# Substitutions in a minibinder against a ribosomal subunit interface protein

Target, from Candidatus Staskawiczbacteria: MNIIIKTKNLELTASLQEFIEEKIGGLKKFTKILQKDSSEGFFVEIGRETNHHRKGDIFRAEARVHLPQKTLVAVSEKDDLKRAIVEVKDELQQEIKKYKLKKTELLIRKQRKIDTL

Starting 70-residue binder: LKRQILRLYIRLLPLELRMDGYNDMMEEAKGAGDRRRFAWANRQYNRVDREYQRVERVYDRLKAILAAMQ

A model of the two together, with the target as the first chain:
């Protein structure tokens, strides 16, 4: 599973790439069973937003993972790029867990219907 | 055969969710510098992972058999 990183209005330094790969790459362990159904990699977009009405920069982070029949997306805007990336990681991790819980419930219900026929 | 494959998948999901919980504990312990808690959670993860791998091998084998029948 690969991590594709895109940037807007900021430099992707080796240190920043390493940080993203550490945080977002840490989500791979939560997709183990989902990869058996087919999965694509993670997409990460980070950018600096220009805002002439504010002091300092606002940074936007977005991460996506394409699962069978659903794309999970998390977005964050912060005044600190690394904080935005961590928030996106935490949100996407929760969405993956929620997806797995819902899938488990649905499959158990399907199996019960089959067993009663 | 399809029914048995579904039952194995349903076994794998809860095992992975338990492993997810131990991964969360390990991440928290690392951030707090708590090496004891990290080691404990890692041992629990590995124990569940061994059971996961046992079930996974059967699941993968049955999936391959089903694919060969088509």
């Amino acid at each position: 599973m690969n991590i594709i990183i895109k940037t807007k209005n900021l430099e992707l330094t080796a240190s920043l790439q390493e940080f993203i790969e550490e945080k977002i790459g840490g989500l791979k362990k939560f997709t183990k069973i989902l990869q058996k159904d087919s999965s694509e990699g993670f997409f990460v977009e980070i950018g600096r937003e220009t805002n002439h009405h504010r002091k300092g920069d606002i940074f936007r982070a977005e991460a996506r993972v394409h699962l069978p029949q659903k794309t999970l997306v998390a977005v964050s805007e912060k005044d600190d790029l690394k904080r935005a990336i961590v928030e996106v990681k935490d949100e996407l991790q929760q969405e993956i867990k929620k997806y797995k819980l819902k899938k488990t419930e649905l499959l158990i219900r399907k199996q019960r219907k089959i067993d009663t026929l | 055969l399809k029914r048995q494959i579904l039952r194995l998948y349903i076994r794998l999901l809860p095992l992975e969710l338990r492993m997810d919980g131990y991964n969360d504990m390990m991440e928290e312990a690392k951030g707090a510098g708590d090496r004891r808690r990290f080691a404990w959670a890692n041992r629990q993860y590995n124990r569940v992972d061994r059971e996961y791998q046992r079930v996974e091998r059967v699941y993968d084998r049955l999936k391959a058999i089903l694919a060969a029948m088509q």

The target site was helical, with nonpolar side chains (Phe30, Ile33, Leu101, Leu107, Ile108) set among lysines (Lys29, Lys32, Lys36, Lys97, Lys100, Lys103). The binder's first helix ran along this surface, while its second met target Lys32 and Lys36. Below, residues belong to the binder unless marked as the target's. All structures and outcomes were computed rather than measured, and real binding may differ.

## Trial 1: R3A, E16R, D24Q

R3A, E16R and D24Q were predicted to weaken binding greatly. The variant could not be placed reliably on the target. Glu16, in the first helix, had hydrogen-bonded to the backbone of target Lys32 and Ile33 and paired with target Lys100, which would probably repel an arginine. Arg3 and Asp24 had also made contacts, so the cause was not isolated.

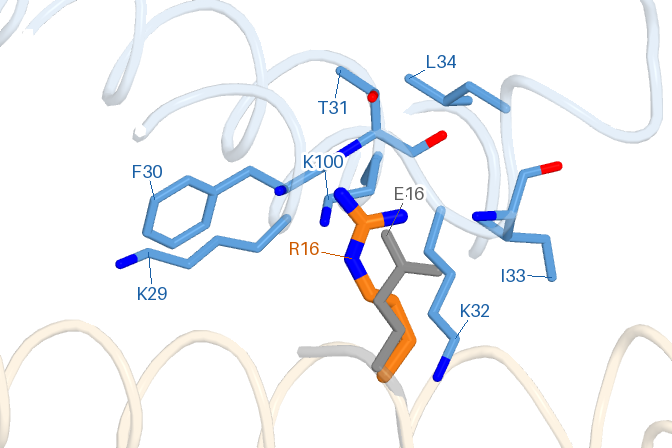
E16R laid onto the earlier pose near target Lys32, Ile33 and Lys100, with the old side chain gray, the new one orange and target residues blue. Only one of the repeated predictions is pictured each time, with dashes for its possible hydrogen bonds; the text goes by what most predictions agree on, which may be fewer bonds.

## Trial 2: D24M, E56N, K63R

Predicted affinity increased with D24M, E56N and K63R, and this variant became the working design. Met24 exchanged polar contacts with target Gln93 and Lys97 for packing against target Phe30. On the second helix, Asn56 replaced a salt bridge to target Lys36 with a hydrogen bond, and Arg63 grazed the same lysine. No single substitution could be credited.

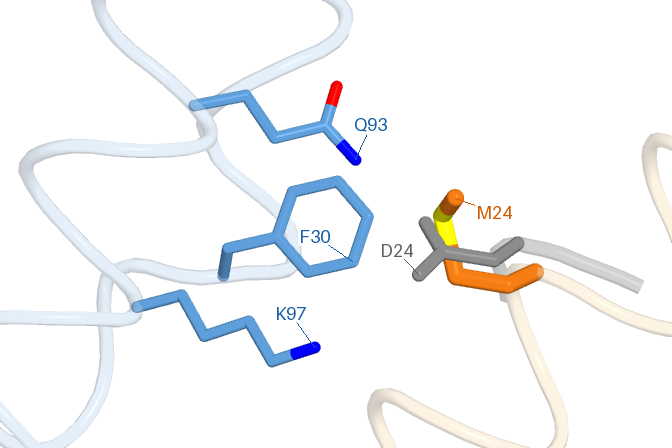
D24M beside target Phe30, Gln93 and Lys97.

## Trial 3: L6F, M24D, N56E

Combining L6F with the reversions M24D and N56E decreased predicted affinity. Phe6 rested against target Leu107, which Leu6 had only brushed, and the salt bridges to target Lys97 and Lys36 returned. However, Met24's packing was gone, and Asn23 and Glu27 lost contacts with target Lys29, which may have outweighed those gains.

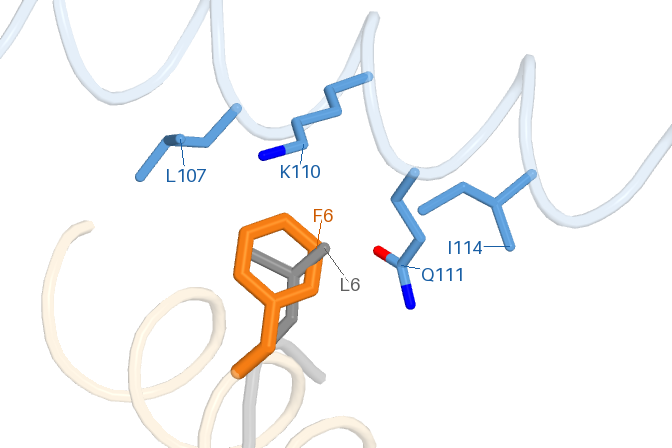
L6F near target Leu107, Lys110, Gln111 and Ile114.

## Trial 4: I10F, L12F, Y52V

With I10F, L12F and Y52V, predicted affinity fell sharply, and no dependable complex emerged. Ile10 had fitted against target Leu107 and Gln111, Leu12 against target Lys36, and Tyr52 against target Lys32. Two new rings may have crowded the interface, while valine may have been too short to replace tyrosine.

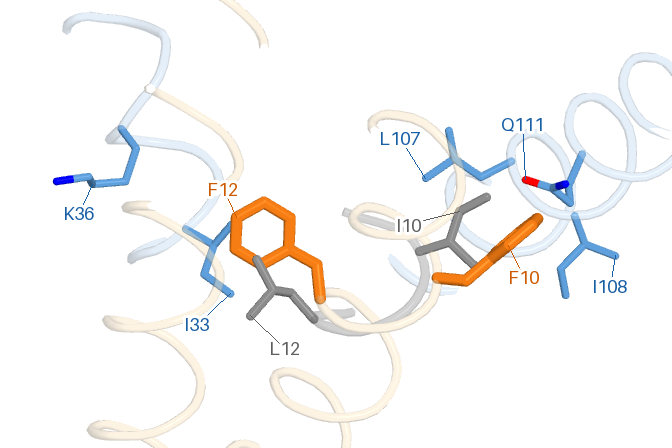
I10F and L12F with target Ile33, Lys36, Leu107 and Gln111.

## Trial 5: L6M, E27M, Y52F

The set L6M, E27M and Y52F was predicted to weaken binding substantially. Met6 packed against target Leu107, and Phe52 preserved the contact with target Lys32. Met27, being uncharged, could not keep Glu27's salt bridge to target Lys29, a plausible contributor to the loss.

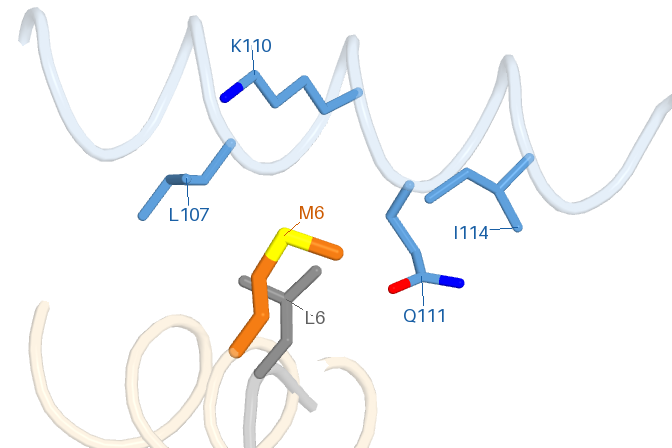
L6M facing target Leu107, Lys110, Gln111 and Ile114.

## Trial 6: R7N, E16Q, Y59D

A large decrease in predicted affinity followed R7N, E16Q and Y59D, and the binder's placement became uncertain. Arg7 had paired with target Asp115 and Glu16 with target Lys100, while Tyr59 had lain against target Lys36. Neutral amides can form neither salt bridge, which probably mattered.

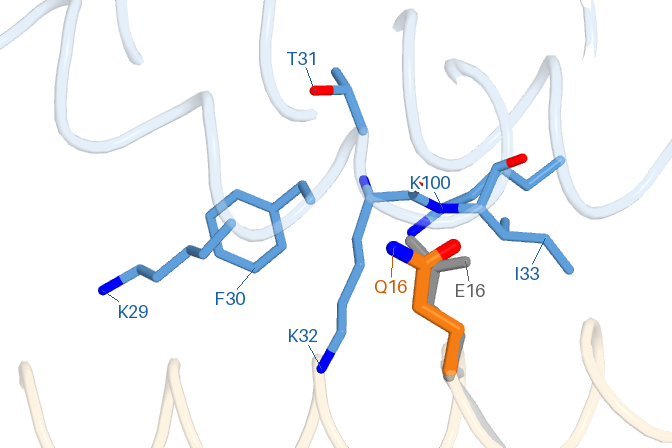
E16Q near target Lys32, Ile33 and Lys100.

## Trial 7: L6F, M24D

L6F and M24D, this time with Asn56 retained, greatly decreased predicted affinity. Phe6 contacted target Leu107, Lys110 and Gln111, and Asp24 traded target Phe30 for target Lys97. Leu13 lost its packing against target Lys100 and Lys103, so the ring may have shifted the helix. Trial 3 differed only by Glu56 and lost less, suggesting that glutamate was preferable in this background.

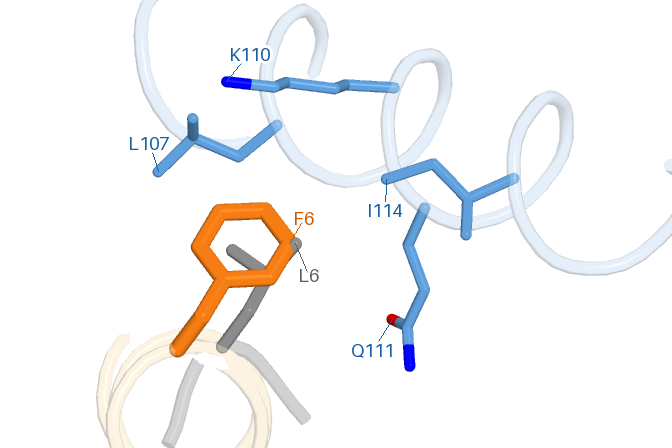
L6F among target Leu107, Lys110, Gln111 and Ile114.

## Trial 8: E16S, R63K

E16S with R63K was predicted to weaken binding. Ser16 still touched target Ile33 and hydrogen-bonded to target Lys100, but lacked glutamate's salt bridge and backbone hydrogen bonds, probably for want of charge and reach. Lys63 paired with target Asp37, while Tyr9 lost its hold on that residue.

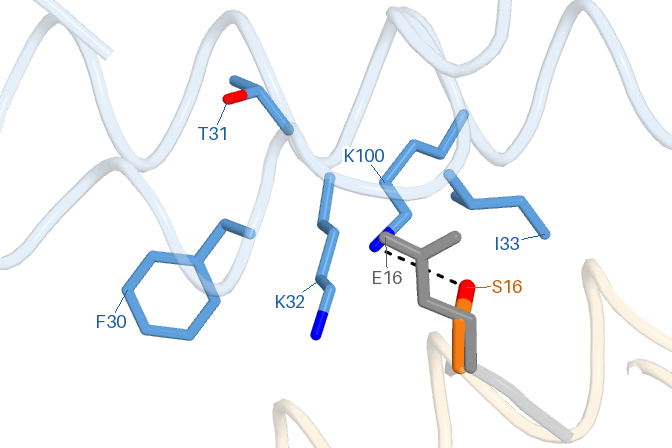
E16S beside target Lys32, Ile33 and Lys100.

## Trial 9: Y9W, Y45F

Predicted affinity dropped steeply with Y9W and Y45F. Trp9 kept the packing against target Ile33, Lys103 and Leu107, but not tyrosine's hydrogen bond to target Asp37. Tyr45 had only skimmed target Lys32, and Phe45 made no lasting contact, so position 9 seemed the likelier cause.

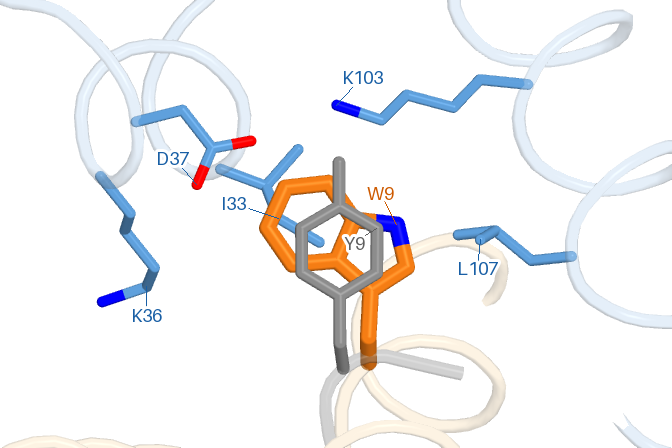
Y9W with target Ile33, Asp37, Lys103 and Leu107.

## Trial 10: E16I, Y59F, R63K

Together, E16I, Y59F and R63K were predicted to weaken binding severely, leaving no trustworthy bound structure. The two substitutions near target Lys36 were conservative. Isoleucine, by contrast, could supply none of Glu16's polar contacts, making it the main suspect.

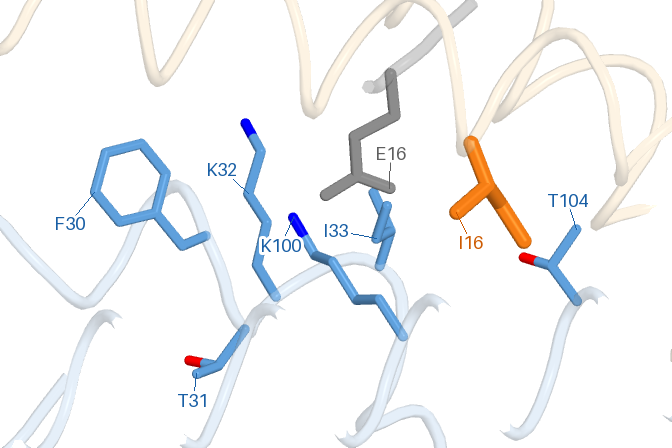
E16I near target Lys32, Ile33, Lys100 and Thr104.

## Trial 11: R3Q, L6K, Y59E

R3Q, L6K and Y59E lowered predicted affinity by a wide margin. Gln3 stayed at the fringe, and Glu59 gained a salt bridge to target Lys36. Lys6 lost leucine's light contacts, Leu13 stopped packing against target Lys100, and Arg63 paired with target Asp37 but approached the like-charged target Lys36. Lost packing and repulsion may both have contributed.

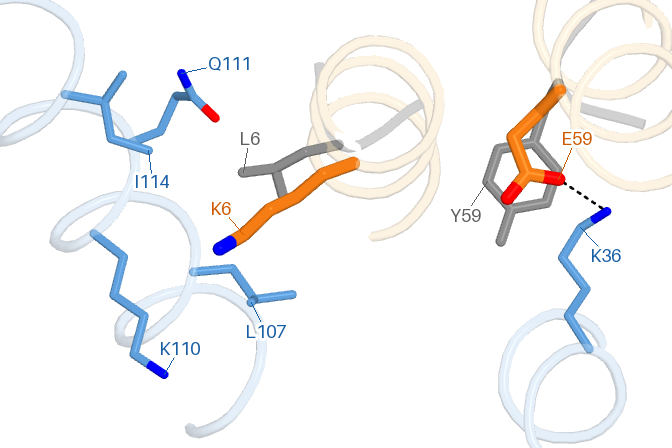
Y59E and L6K with target Lys36, Leu107, Lys110 and Gln111.

## Trial 12: P14V, M24D

P14V and M24D were predicted to strengthen binding, and both entered the working design. Val14 only grazed target Thr104, while Asp24 left target Phe30 and regained its salt bridge to target Lys97. Arg3 now packed against target Ile114, and Leu6 against target Leu107 and Gln111. Proline interrupts helical hydrogen bonding, so its removal may have seated the first helix better, although P14V was never tried alone.

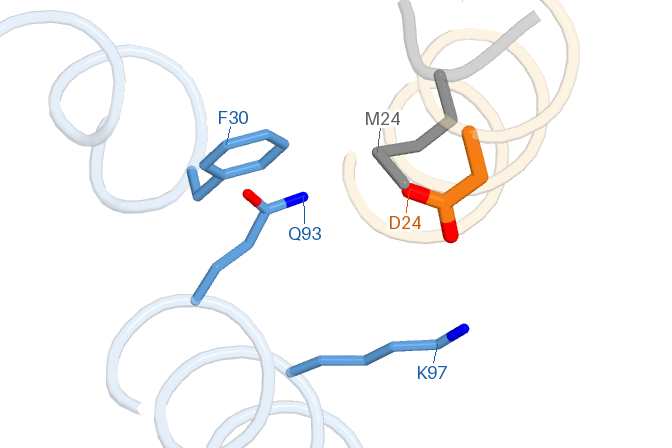
M24D beside target Phe30, Gln93 and Lys97.

## Trial 13: R3L, L13G

R3L and L13G left predicted affinity about the same and were not kept. Leu3 still met target Ile114 but gave up the salt bridge to target Asp115. Gly13 lost leucine's packing against target Ile33, Lys100 and Lys103. New contacts from Tyr9, Leu12 and Glu16 may have compensated, but did not clearly explain such tolerance.

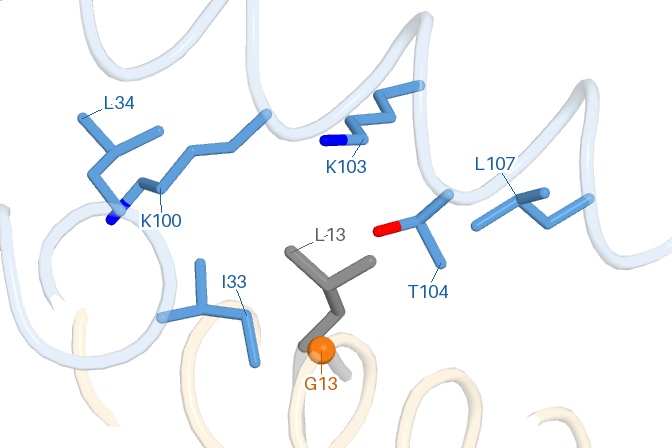
L13G among target Ile33, Lys100, Lys103 and Thr104.

## Trial 14: L6E, Y22L

Predicted binding was essentially unchanged by L6E and Y22L, so the working design stood. Leu6 had packed against target Leu107, Lys110 and Gln111, whereas Glu6 merely brushed the last, suggesting that this packing was dispensable. Position 22 had no stable target contact before or after.

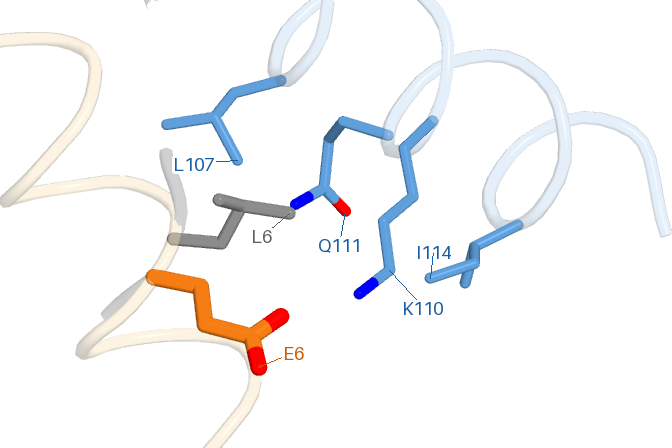
L6E near target Leu107, Lys110 and Gln111.

## Trial 15: N23D, D49E, Y59D

N23D, D49E and Y59D made little difference to predicted affinity and were not carried forward. Asp23 turned a hydrogen bond with target Lys29 into a salt bridge, and Asp59 added one to target Lys36. Glu49 lost the bridge to target Lys32. Exposed charge pairs compete with water, which may have limited any gain.

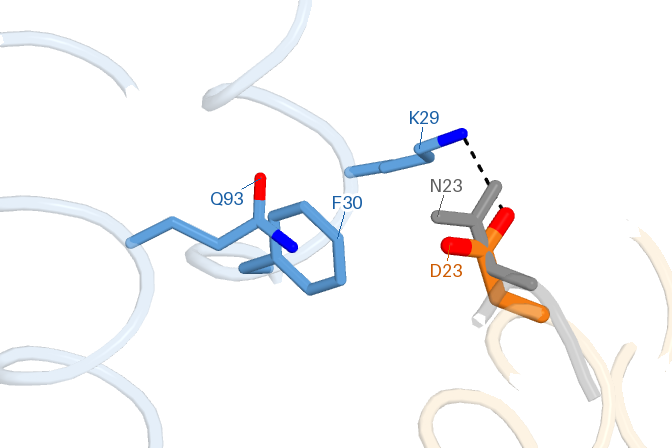
N23D beside target Lys29, Phe30 and Gln93.

## Trial 16: L6S, Y9N

L6S and Y9N decreased predicted affinity. Ser6 replaced leucine's packing with a hydrogen bond to target Gln111. Asn9 scarcely reached target Ile33 and Leu107 and lost the hydrogen bond to target Asp37. Since glutamate had been tolerated at position 6, losing tyrosine probably mattered more.

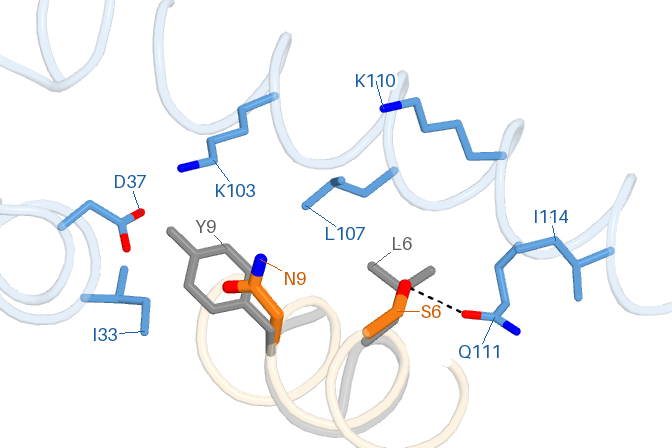
Y9N and L6S with target Ile33, Asp37, Leu107 and Gln111.

## Final design: P14V, E56N, K63R

The best design came from trial 12: LKRQILRLYIRLLVLELRMDGYNDMMEEAKGAGDRRRFAWANRQYNRVDREYQRVNRVYDRLRAILAAMQ

It was predicted to bind far more strongly than the starting design, with a confidently modelled interface. Position 24 had returned to aspartate.

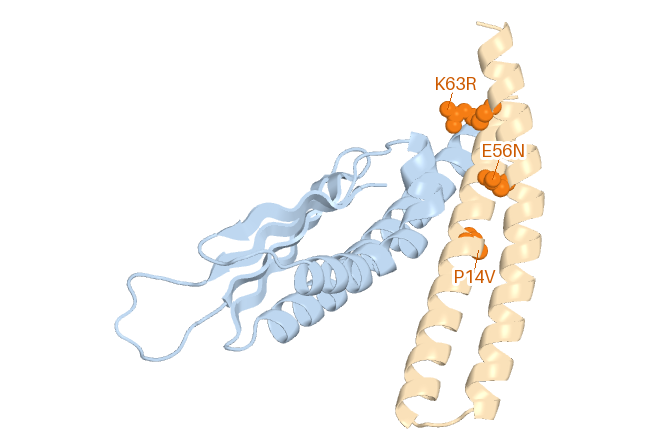
The final complex, with the target pale blue, the binder pale orange and side chains that differ from the start as orange spheres.

## What the predictions favored

The predictions most clearly favored Glu16 and Tyr9 on the first helix. Glu16 offered a long acidic side chain that reached both target Lys100 and the backbone of target Ile33. Tyr9 offered a ring for target Ile33, Lys103 and Leu107, and a hydroxyl for target Asp37. Every variant replacing either fared worse, though all carried other substitutions.

Around them, the best design set aliphatic Ile10 and Leu17 against target Leu107, Ile108 and Leu101. Asp20, Asp24, Asp49 and Asp60 paired with target Lys100, Lys97, Lys32 and Lys36, respectively. Further acids at positions 23 and 59 brought no evident gain, and positions 3, 6 and 13 tolerated some substitutions.

The combined substitutions also suggested avoiding proline at position 14, phenylalanine at positions 6, 10 and 12, and added positive charge facing the target's lysines.